Nanobody mutations against a bacterial cytochrome c

The target is a bacterial protein described as cytochrome c, mono- and diheme variants.

Target sequence: MKTLKRACTAAGLFTLAAGLALPLAGRAQERDPDDLIQRGRYLAQVASCNDCHTPGYFMSGGQVPETLWLTGDNFGWRGPWGTTYGSNLRLYLQNLSEEEWIRDARTLRRRPPMPWFNLNIMEEDDLRALYHYIRSLGEPGEPAPAYVPPDQEPATAYARFPSPPPGE

Starting nanobody sequence: QVQLAESGGGLVQPGGSLRLSCSASGGTSGIFEMGWYRQAPGKQRELVASIFPYSPDTTNYADSVKGRFTISRDNVEKRVYLEMNNLKPEDTAVYYCNALTYYKAYWGQGTQVTVSS

Structure prediction before any mutation:
């Protein structure tokens, strides 16, 4: 039954079962465009891109609609380095080719808490998957707030890192 | 503790050049970023340039100095340089060396740069 019309209630469907199983069994796992985007979606989650680059993702336990994913966050991460913000990754990747993204990912450095060192070693196929996934998301929206140097107070809410031991 | 020692400030004419140097000593193994800030009279201290001393180096610049200033480091030592070219009266400020660790920000005492009128 190849028809999309769904004639799902058709009674004569019992004899097709053998034929249906065979077509799917022969299919090798190719680099399907949907597979690449699904891989990128998985990586954005497990590599923790959403934790800092999606508004409210960390504090909600991941309960943010995908329509808001990776648009940057105005919640700061403050430490001796100053205050940093998870950038708008949709906006960042919008202006890069796939090759430029891979080169950037291999060489970038960022202030804490961005784990740039993990991104530097990500496999190239996974970097491609991330690129295509993030580029498949909707409108980027606005930039995240700019870096605030250590001797200035941010205007936004933030988490504070680290606390020295008592008696320092 | 990290100690920062700056040198190279002075008086120059517009269009002139200066080279600032900063060395870090003491417990330097935790430094992940070094840079230069400046403070003009009556203004907030602002980032001028910074460098992440990893291979390869990553640099950042304020828009007002891009193309005129260059930050660099000595590969062997915790020392950074700020090459300042085509200086303008607006670059007149006290320039501070800065070093960041996960636990503390360190500042030098500052060196005066004056670009005459």
């Amino acid at each position: 039954m190849k028809t999309l019309k769904r004639a799902c209630t058709a009674a004569g469907l019992f004899t097709l079962a053998a034929g249906l199983a065979l077509p799917l069994a022969g299919r090798a796992q190719e680099r399907d465009p949907d597979d690449l985007i699904q891989r990128g979606r998985y990586l954005a989650q497990v590599a923790s891109c959403n934790d800092c680059h999606t508004p409210g993702y960390f504090m909600s336990g991941g309960q943010v609609p995908e329509t808001l994913w990776l648009t940057g966050d105005n919640f700061g991460w403050r430490g001796p380095w100053g205050t940093t913000y998870g950038s708008n990754l949709r906006l960042y990747l919008q202006n890069l080719s796939e090759e430029e993204w891979i080169r950037d990912a291999r060489t970038l450095r960022r202030r804490p808490p961005m784990p740039w060192f993990n991104l530097n070693i990500m496999e190239e196929d996974d970097l491609r998957a991330l690129y295509h996934y993030i580029r498949s998301l909707g409108e980027p929206g606005e930039p995240a707030p700019a870096y605030v140097p250590p001797d200035q107070e941010p205007a936004t809410a933030y988490a504070r890192f680290p606390s020295p031991p008592p008696g320092e | 503790q990290v100690q920062l020692a700056e040198s190279g400030g002075g008086l120059v004419q517009p269009g002139g050049s200066l080279r600032l140097s900063c060395s870090a000593s003491g417990g330097t193994s935790g430094i992940f970023e070094m840079g230069w800030y400046r403070q003009a009279p009556g203004k907030q201290r602002e980032l001028v340039a910074s460098i992440f001393p990893y291979s390869p180096d990553t640099t950042n610049y304020a828009d007002s100095v891009k193309g005129r200033f260059t930050i660099s480091r000595d590969n062997v030592e915790k020392r950074v340089y700020l090459e300042m070219n085509n200086l303008k009266p607006e670059d007149t400020a006290v320039y501070y060396c800065n070093a960041l660790t996960y636990y503390k920000a360190y500042w030098g005492q500052g060196t005066q740069v004056t670009v005459s009128s």

Every structure described here, and every gain, loss or lack of change in binding, is computed rather than measured.

Step 1. Introducing Ala105Tyr into the binder greatly decreases its predicted affinity for the target. Ala105, in the binder's CDR3 loop, rests against target Pro150, whereas the tyrosine variant has no reliable binding pose. A site that accommodates a methyl group may lack room for an aromatic ring. The starting sequence remains the working design.

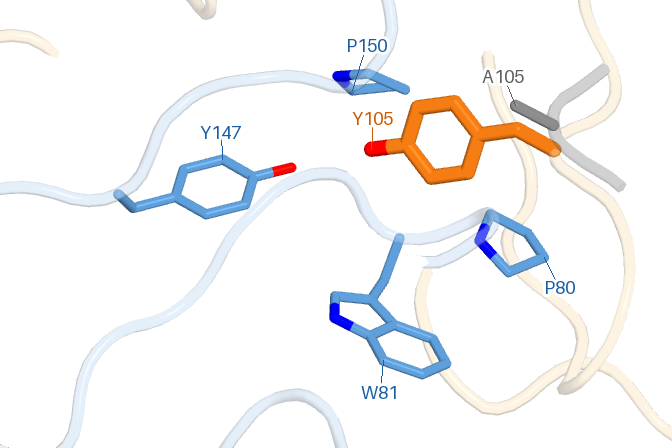
Ala105Tyr is shown near target Pro80, Trp81, Tyr147 and Pro150, with the old side chain in gray, the new one in orange and target residues in blue. Dashes in these pictures mark polar contacts in a single prediction; the text follows the consensus of the predictions, so the two can differ.

Step 2. The variant carrying Tyr103Met and Lys104Ser is predicted to be an improved binder. Both original CDR3 residues only graze target Pro80. Ser104 does the same, but Met103 settles against target Pro164. A flexible nonpolar chain may fit that proline better, and removing a lysine may help near an arginine-rich surface, although the two effects cannot be separated. Both mutations enter the working design.

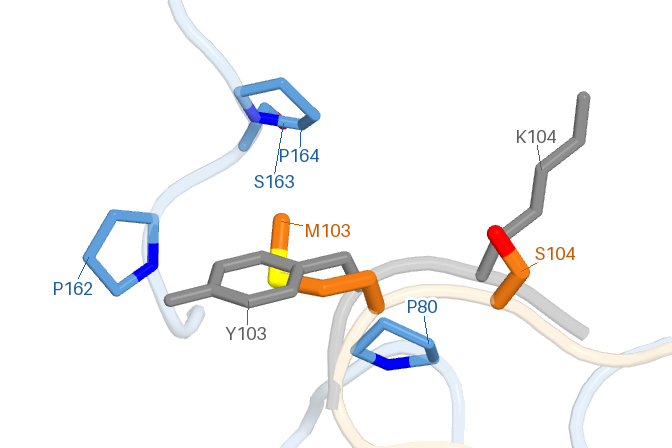
Tyr103Met and Lys104Ser are shown with target Pro80, Pro162, Ser163 and Pro164.

Step 3. For Tyr54Asp, Ser55Arg, Thr101Gly and Ala105Ser together, the computed effect on binding is favorable. In CDR2, Tyr54 lies against target Arg109 and Trp116, while its replacement, Asp54, forms a salt bridge with that arginine. Position 55 trades a backbone hydrogen bond with target Arg109 for packing against Thr107 and Arg109. In CDR3, position 101 still only brushes target Pro80 and Trp81, and position 105 leaves target Pro150 to hydrogen-bond with the backbone of Pro80. Elsewhere, binder Leu100 gains contact with target Pro150, while binder Phe52 and Pro56 lose target Arg111 and Thr107, respectively. The new polar pairings plausibly outweigh the losses, but no single mutation can take the credit. All four are carried forward.

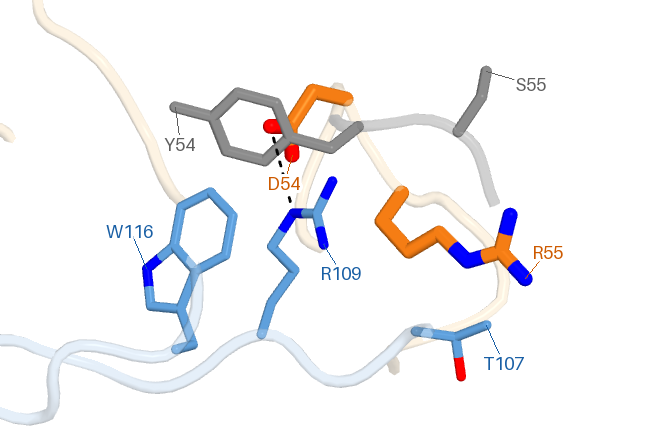
Tyr54Asp and Ser55Arg are shown with target Thr107, Arg109 and Trp116.

Step 4. As a result of Phe52Val and Ser104Val, predicted affinity decreases sharply. In the working design, Phe52 of CDR2 lies across target Arg109 and Arg110, and binder Ser104 hardly reaches target Pro80. The variant cannot be placed with confidence. Valine probably offers those arginines too little surface, though the mutation at 104 may also contribute. Neither is kept.

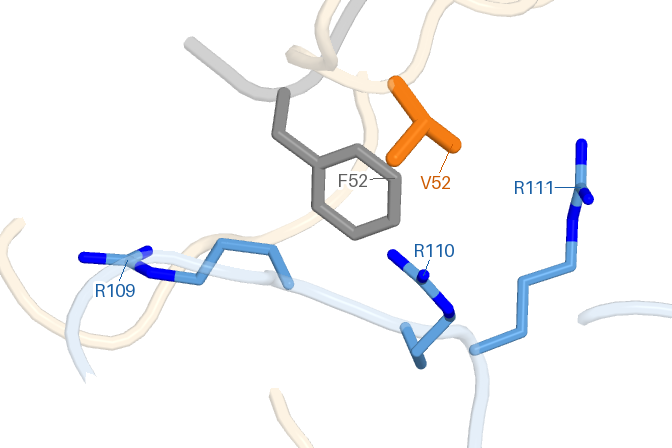
Phe52Val is shown with target Arg109, Arg110 and Arg111.

Step 5. Following Phe52Lys, Asp54Tyr, Thr58Asn and Gly101Arg, the target is expected to be bound far more weakly than by the working design. No dependable pose emerges. Binder Phe52, Asp54 and Thr58 all engage target Arg109 before the mutations, which remove the salt-bridging acid and add two positive charges. Repulsion from the target's arginines is a reasonable explanation, and the set is discarded.

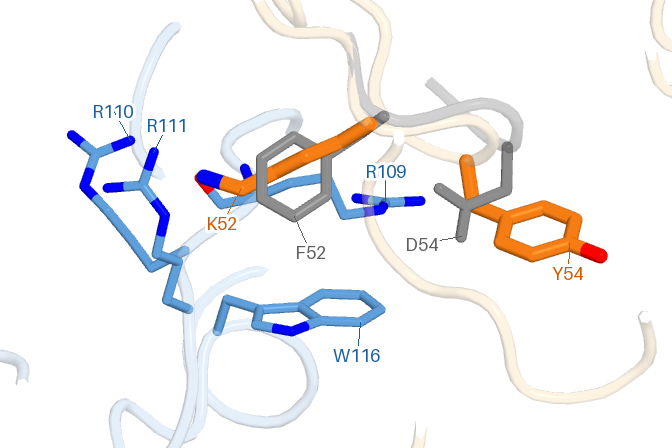
Asp54Tyr and Phe52Lys are shown with target Arg109, Arg110, Arg111 and Trp116, the variant laid onto the earlier design's pose.

Step 6. Predicted affinity after Arg55Asn and Tyr102Arg is greatly reduced. Binder position 55 gives up target Thr107 and Arg109 and finds no lasting partner. Position 102 leaves target Pro112 and merely skims Pro80 and Trp81. The effects spread: binder Phe32 loses target Trp81 and Arg111, binder Phe52 exchanges target Arg110 for Trp116, and binder Ser105 picks up target Pro150. The new contacts apparently fail to replace the lost packing, and the working design stands.

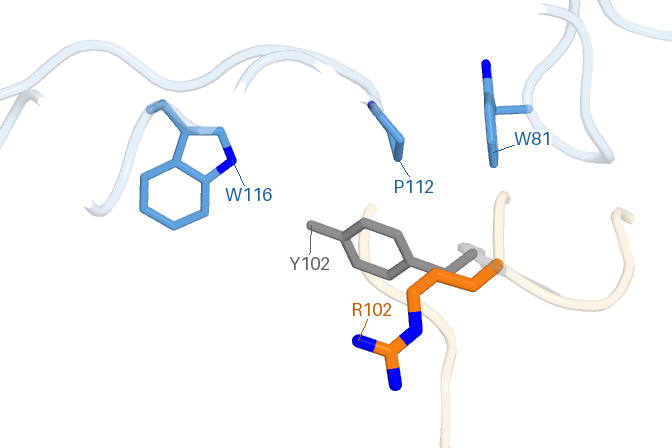
Tyr102Arg is shown with target Trp81, Pro112 and Trp116.

Step 7. Introducing Phe32Tyr, Glu33Gln, Ser104Leu and Ser105Phe greatly decreases modelled affinity, leaving no credible pose. In the working design, Phe32 of CDR1 nestles among target Trp81, Arg111 and Pro112, and its neighbor Glu33 pairs with the charge of Arg111. Glutamine cannot form that salt bridge, and phenylalanine at 105 has no hydroxyl to offer the backbone of target Pro80. Either loss could matter, as could the added bulk. None of the mutations is retained.

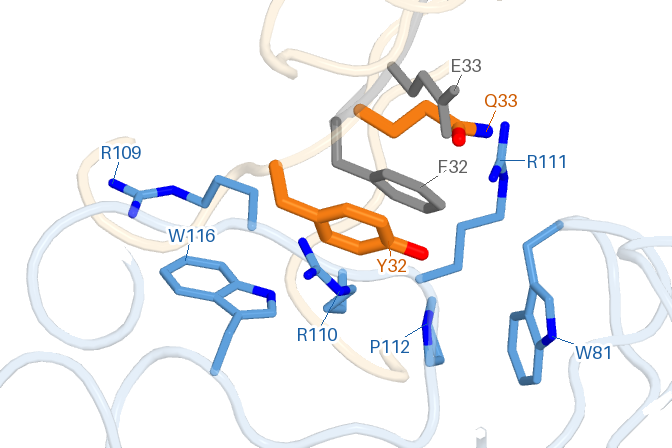
Phe32Tyr and Glu33Gln are shown with target Trp81, Arg109 to Pro112, and Trp116.

Step 8. The variant with Phe52Tyr and Met103Ala is modelled as a severely compromised binder. Its placement on the target is uncertain. Binder Met103 by now only grazes target Pro80 and Pro164, while tyrosine keeps the ring with which Phe52 covers target Arg109 and Arg110. The contacts therefore do not explain so large a loss, which could stem from either mutation. Both are dropped.

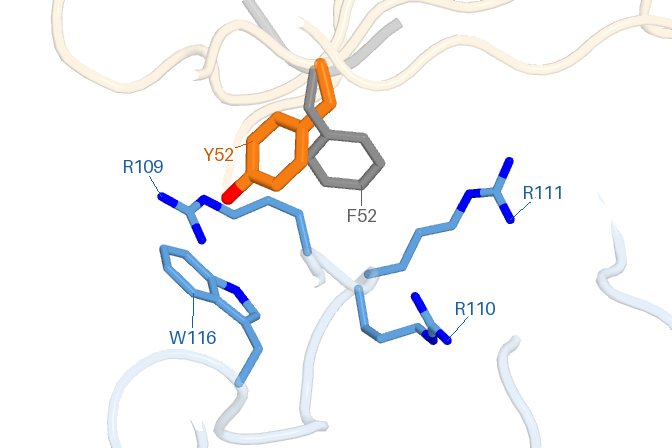
Phe52Tyr is shown with target Arg109, Arg110, Arg111 and Trp116.

Step 9. For Phe52Trp, the computed effect on binding is about neutral. The larger indole preserves the packing against target Arg109 and Arg110 and also reaches target Trp116. There seems to be room for a bigger aromatic group, but the extra contact brings no clear advantage. The working design keeps Phe52.

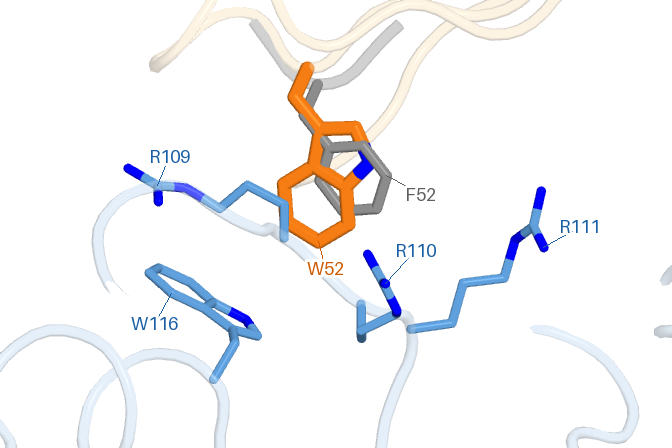
Phe52Trp is shown with target Arg109, Arg110, Arg111 and Trp116.

Step 10. As a result of Phe32Leu, Glu33Asn, Ser104Ile and Ser105Asp, predicted affinity falls steeply. The variant has no trustworthy pose. It lacks both the aromatic ring that meets target Trp81, Arg111 and Pro112 and the acid that pairs with Arg111. Unlike serine, a charged aspartate at 105 also cannot donate a side-chain hydrogen bond to the backbone of target Pro80. Several of these changes may share the responsibility, and all four are set aside.

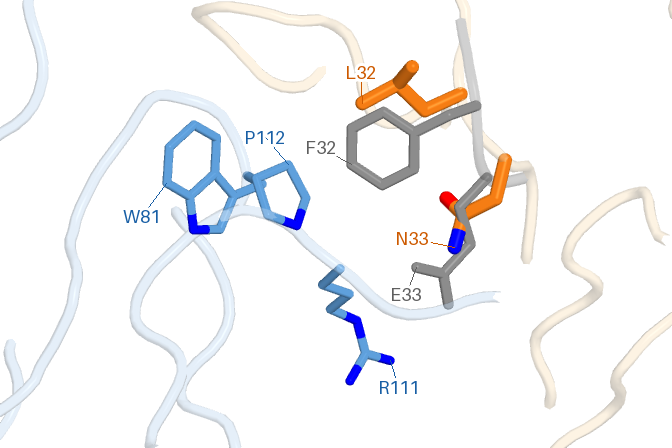
Phe32Leu and Glu33Asn are shown with target Trp81, Arg111 and Pro112, the variant laid onto the earlier design's pose.

Step 11. Following Ser50Asn, Thr58Ile, Tyr102Phe and Ser104Leu, the target is expected to be bound less well than by the working design. Binder position 50 stays at the fringe of target Arg111, and Phe102 keeps the contact with target Pro112. Position 58 shifts from target Arg109 to Thr107, and binder Leu104 reaches target Pro164, but binder Phe52 loses target Arg110. A looser fit around the arginines may cost more than the new nonpolar contacts return. The set is not adopted.

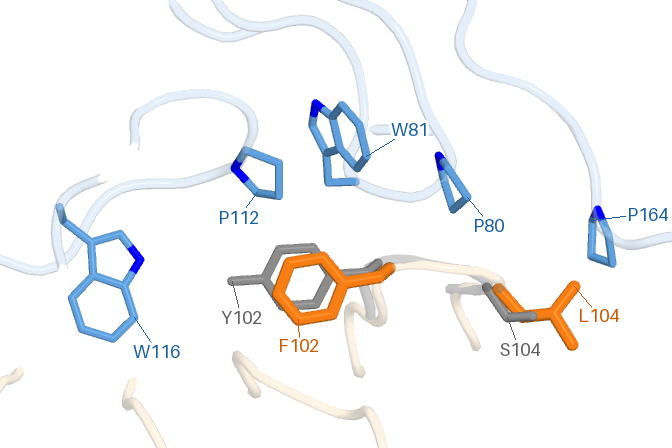
Tyr102Phe and Ser104Leu are shown with target Pro80, Trp81, Pro112, Trp116 and Pro164.

Step 12. Predicted affinity after Pro53Val is improved. Neither proline nor valine at this CDR2 position makes a persistent contact with the target, so direct interactions do not explain the gain. Proline restricts the backbone, and replacing it may let binder Phe52, Asp54 and Arg55 settle more comfortably around target Arg109. Val53 joins the working design.

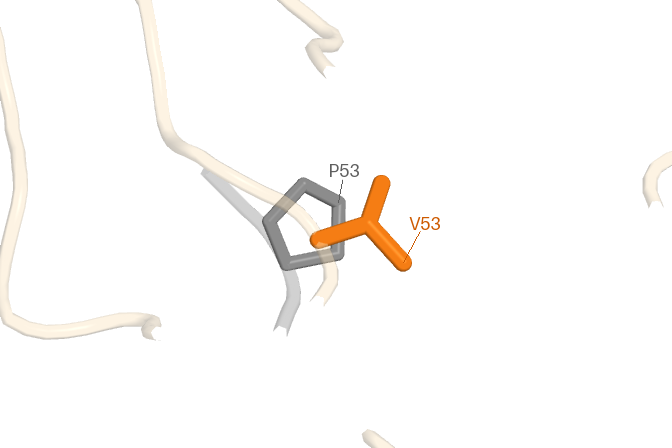
Pro53Val is shown, with no target residue close enough to be drawn.

Step 13. Introducing Asp54Gly, Arg55Tyr, Met103Phe and Ser105Ala greatly decreases predicted affinity. Binder Asp54 and Arg55 supply a salt bridge to target Arg109, a hydrogen bond to the backbone of target Thr107, and packing against both, whereas their replacements scarcely touch Arg109. Position 103 moves from target Pro162 to Pro164, position 105 trades its hydrogen bond with target Pro80 for contact with Pro150, and binder Phe52 regains target Arg111. The new packing seems a poor substitute for the polar interactions, and the working design is unchanged.

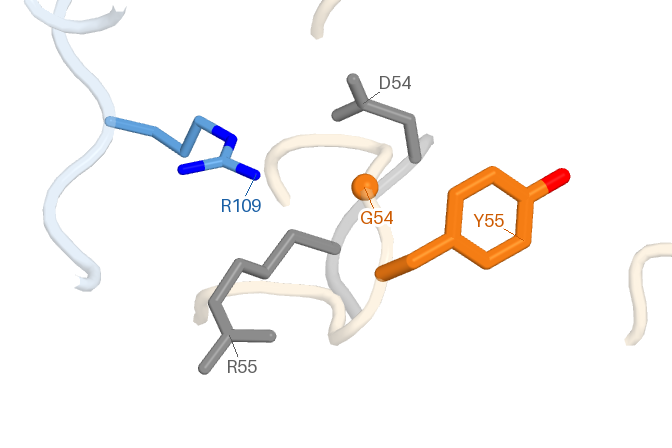
Arg55Tyr and Asp54Gly are shown with target Arg109, the old binder laid onto the new pose.

Step 14. Variant Tyr102Arg is predicted to be a compromised binder. The tyrosine rests against target Pro112, whereas the arginine makes only glancing contacts with target Pro80, Trp81, Pro112 and Pro162. An aromatic face probably suits Pro112 better than a flexible, charged chain does, and Tyr102 stays. The loss is smaller than in step 6, suggesting that Arg55Asn adds to the damage there, although the backgrounds also differ at position 53.

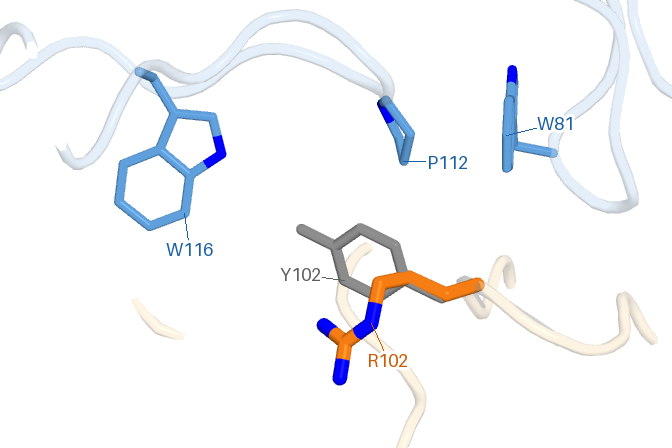
Tyr102Arg is shown beside target Trp81, Pro112 and Trp116.

Step 15. For Phe52Leu with Tyr102Phe, the computed effect on binding is strongly unfavorable. Leu52 keeps target Arg109 but loses Arg110, and binder Asp54 no longer packs against Arg109. Phe102 extends from target Pro112 to Trp81 and Pro162 as well, and binder Ser105 gains packing with target Pro80, yet binder Phe32 loses target Trp81. The contacts of Phe32 and Phe52 appear more valuable than those gained. Neither mutation is kept.

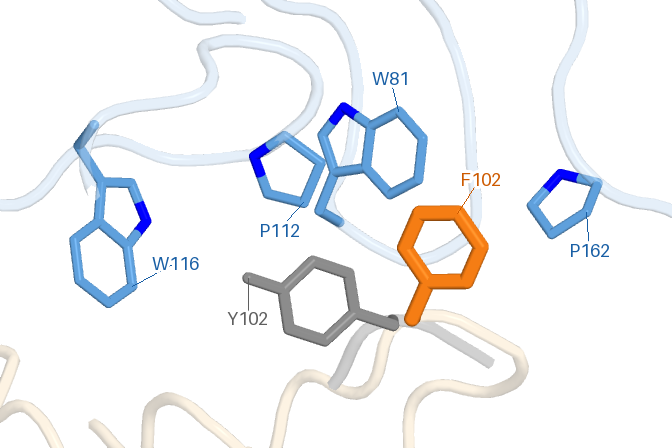
Tyr102Phe is shown with target Trp81, Pro112, Trp116 and Pro162.

Step 16. As a result of Gly101Tyr, predicted affinity drops sharply. The glycine only brushes target Pro80 and Trp81, and the tyrosine only Pro80. The larger changes occur nearby, where binder Phe32 loses target Trp81 and binder Leu100 loses target Pro150. Glycine's small size or backbone freedom may allow CDR3 to take a shape that supports these contacts. Gly101 is retained.

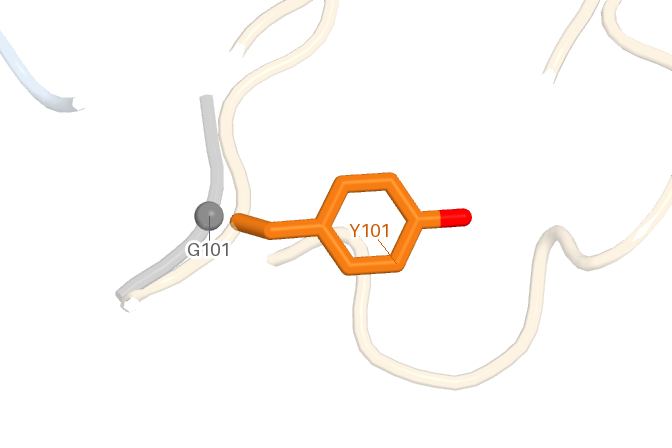
Gly101Tyr is shown, with no target residue near enough to be drawn.

Step 17. Following Asp54Leu, Arg55Leu, Leu100Thr and Ser104Ile, the target is expected to be bound much more weakly than by the working design. No convincing pose is found. Leucine side chains cannot form polar bonds with target Arg109 and Thr107, and threonine offers less nonpolar surface than Leu100 does to target Trp81 and Pro150. Both loops may be weakened at once, and the mutations are discarded.

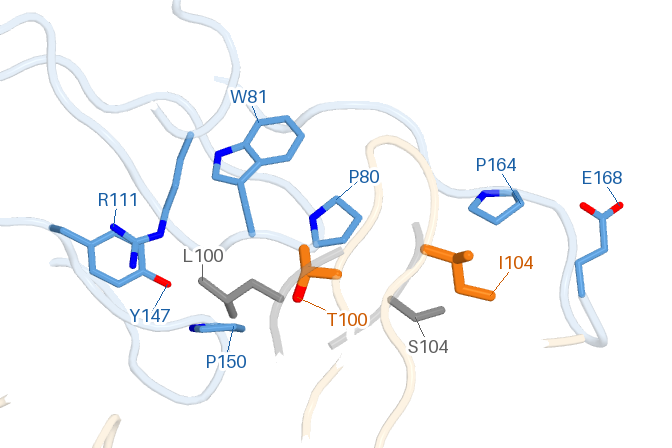
Leu100Thr and Ser104Ile are shown with target Pro80, Trp81, Arg111, Tyr147, Pro150, Pro164 and Glu168.

The best design overall is the one reached in step 12, carrying Pro53Val, Tyr54Asp, Ser55Arg, Thr101Gly, Tyr103Met, Lys104Ser and Ala105Ser. It is predicted to bind far better than the starting nanobody, with moderate confidence in the modelled interface.

Final nanobody sequence: QVQLAESGGGLVQPGGSLRLSCSASGGTSGIFEMGWYRQAPGKQRELVASIFVDRPDTTNYADSVKGRFTISRDNVEKRVYLEMNNLKPEDTAVYYCNALGYMSSYWGQGTQVTVSS

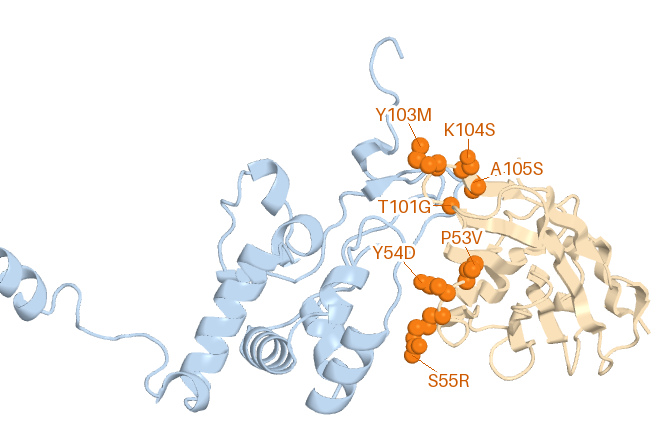
The whole final complex is shown with the target in pale blue, the binder in pale orange and the side chains that differ from the start as orange spheres.

The predictions favor a binder that meets target Arg109, Arg110 and Arg111 with acids and aromatic rings. Binder Asp54 pairs with target Arg109, and binder Glu33 with target Arg111. Phenylalanine or tryptophan at binder position 52 covers target Arg109 and Arg110, while binder Arg55 reaches the backbone of target Thr107. Valine is preferred to proline at position 53, perhaps for the shape of the loop.

On the neighboring tryptophan and proline surface, the favored contacts are largely nonpolar. Binder Phe32 and Leu100 meet target Trp81, binder Tyr102 rests on target Pro112, and binder Met103 on target Pro162. Small residues are favored at binder positions 101, 104 and 105, with Ser105 bonding to the backbone of target Pro80. Framework residues Tyr37, Arg45 and Trp107 of the binder engage the target from Pro149 to Gln152, including a salt bridge from Arg45 to Asp151, though no mutation tests them.

The clearest things to avoid are tyrosine at binder position 101 or 105 and arginine at 102, each of which lowers predicted affinity alone. Removing either acid, placing valine, leucine, lysine or tyrosine at 52, or putting a branched nonpolar residue at 104 is also disfavored, but that evidence comes only from combined mutations. Wherever binder Phe32 is seen to part from target Trp81, predicted binding falls greatly, even when new contacts form elsewhere.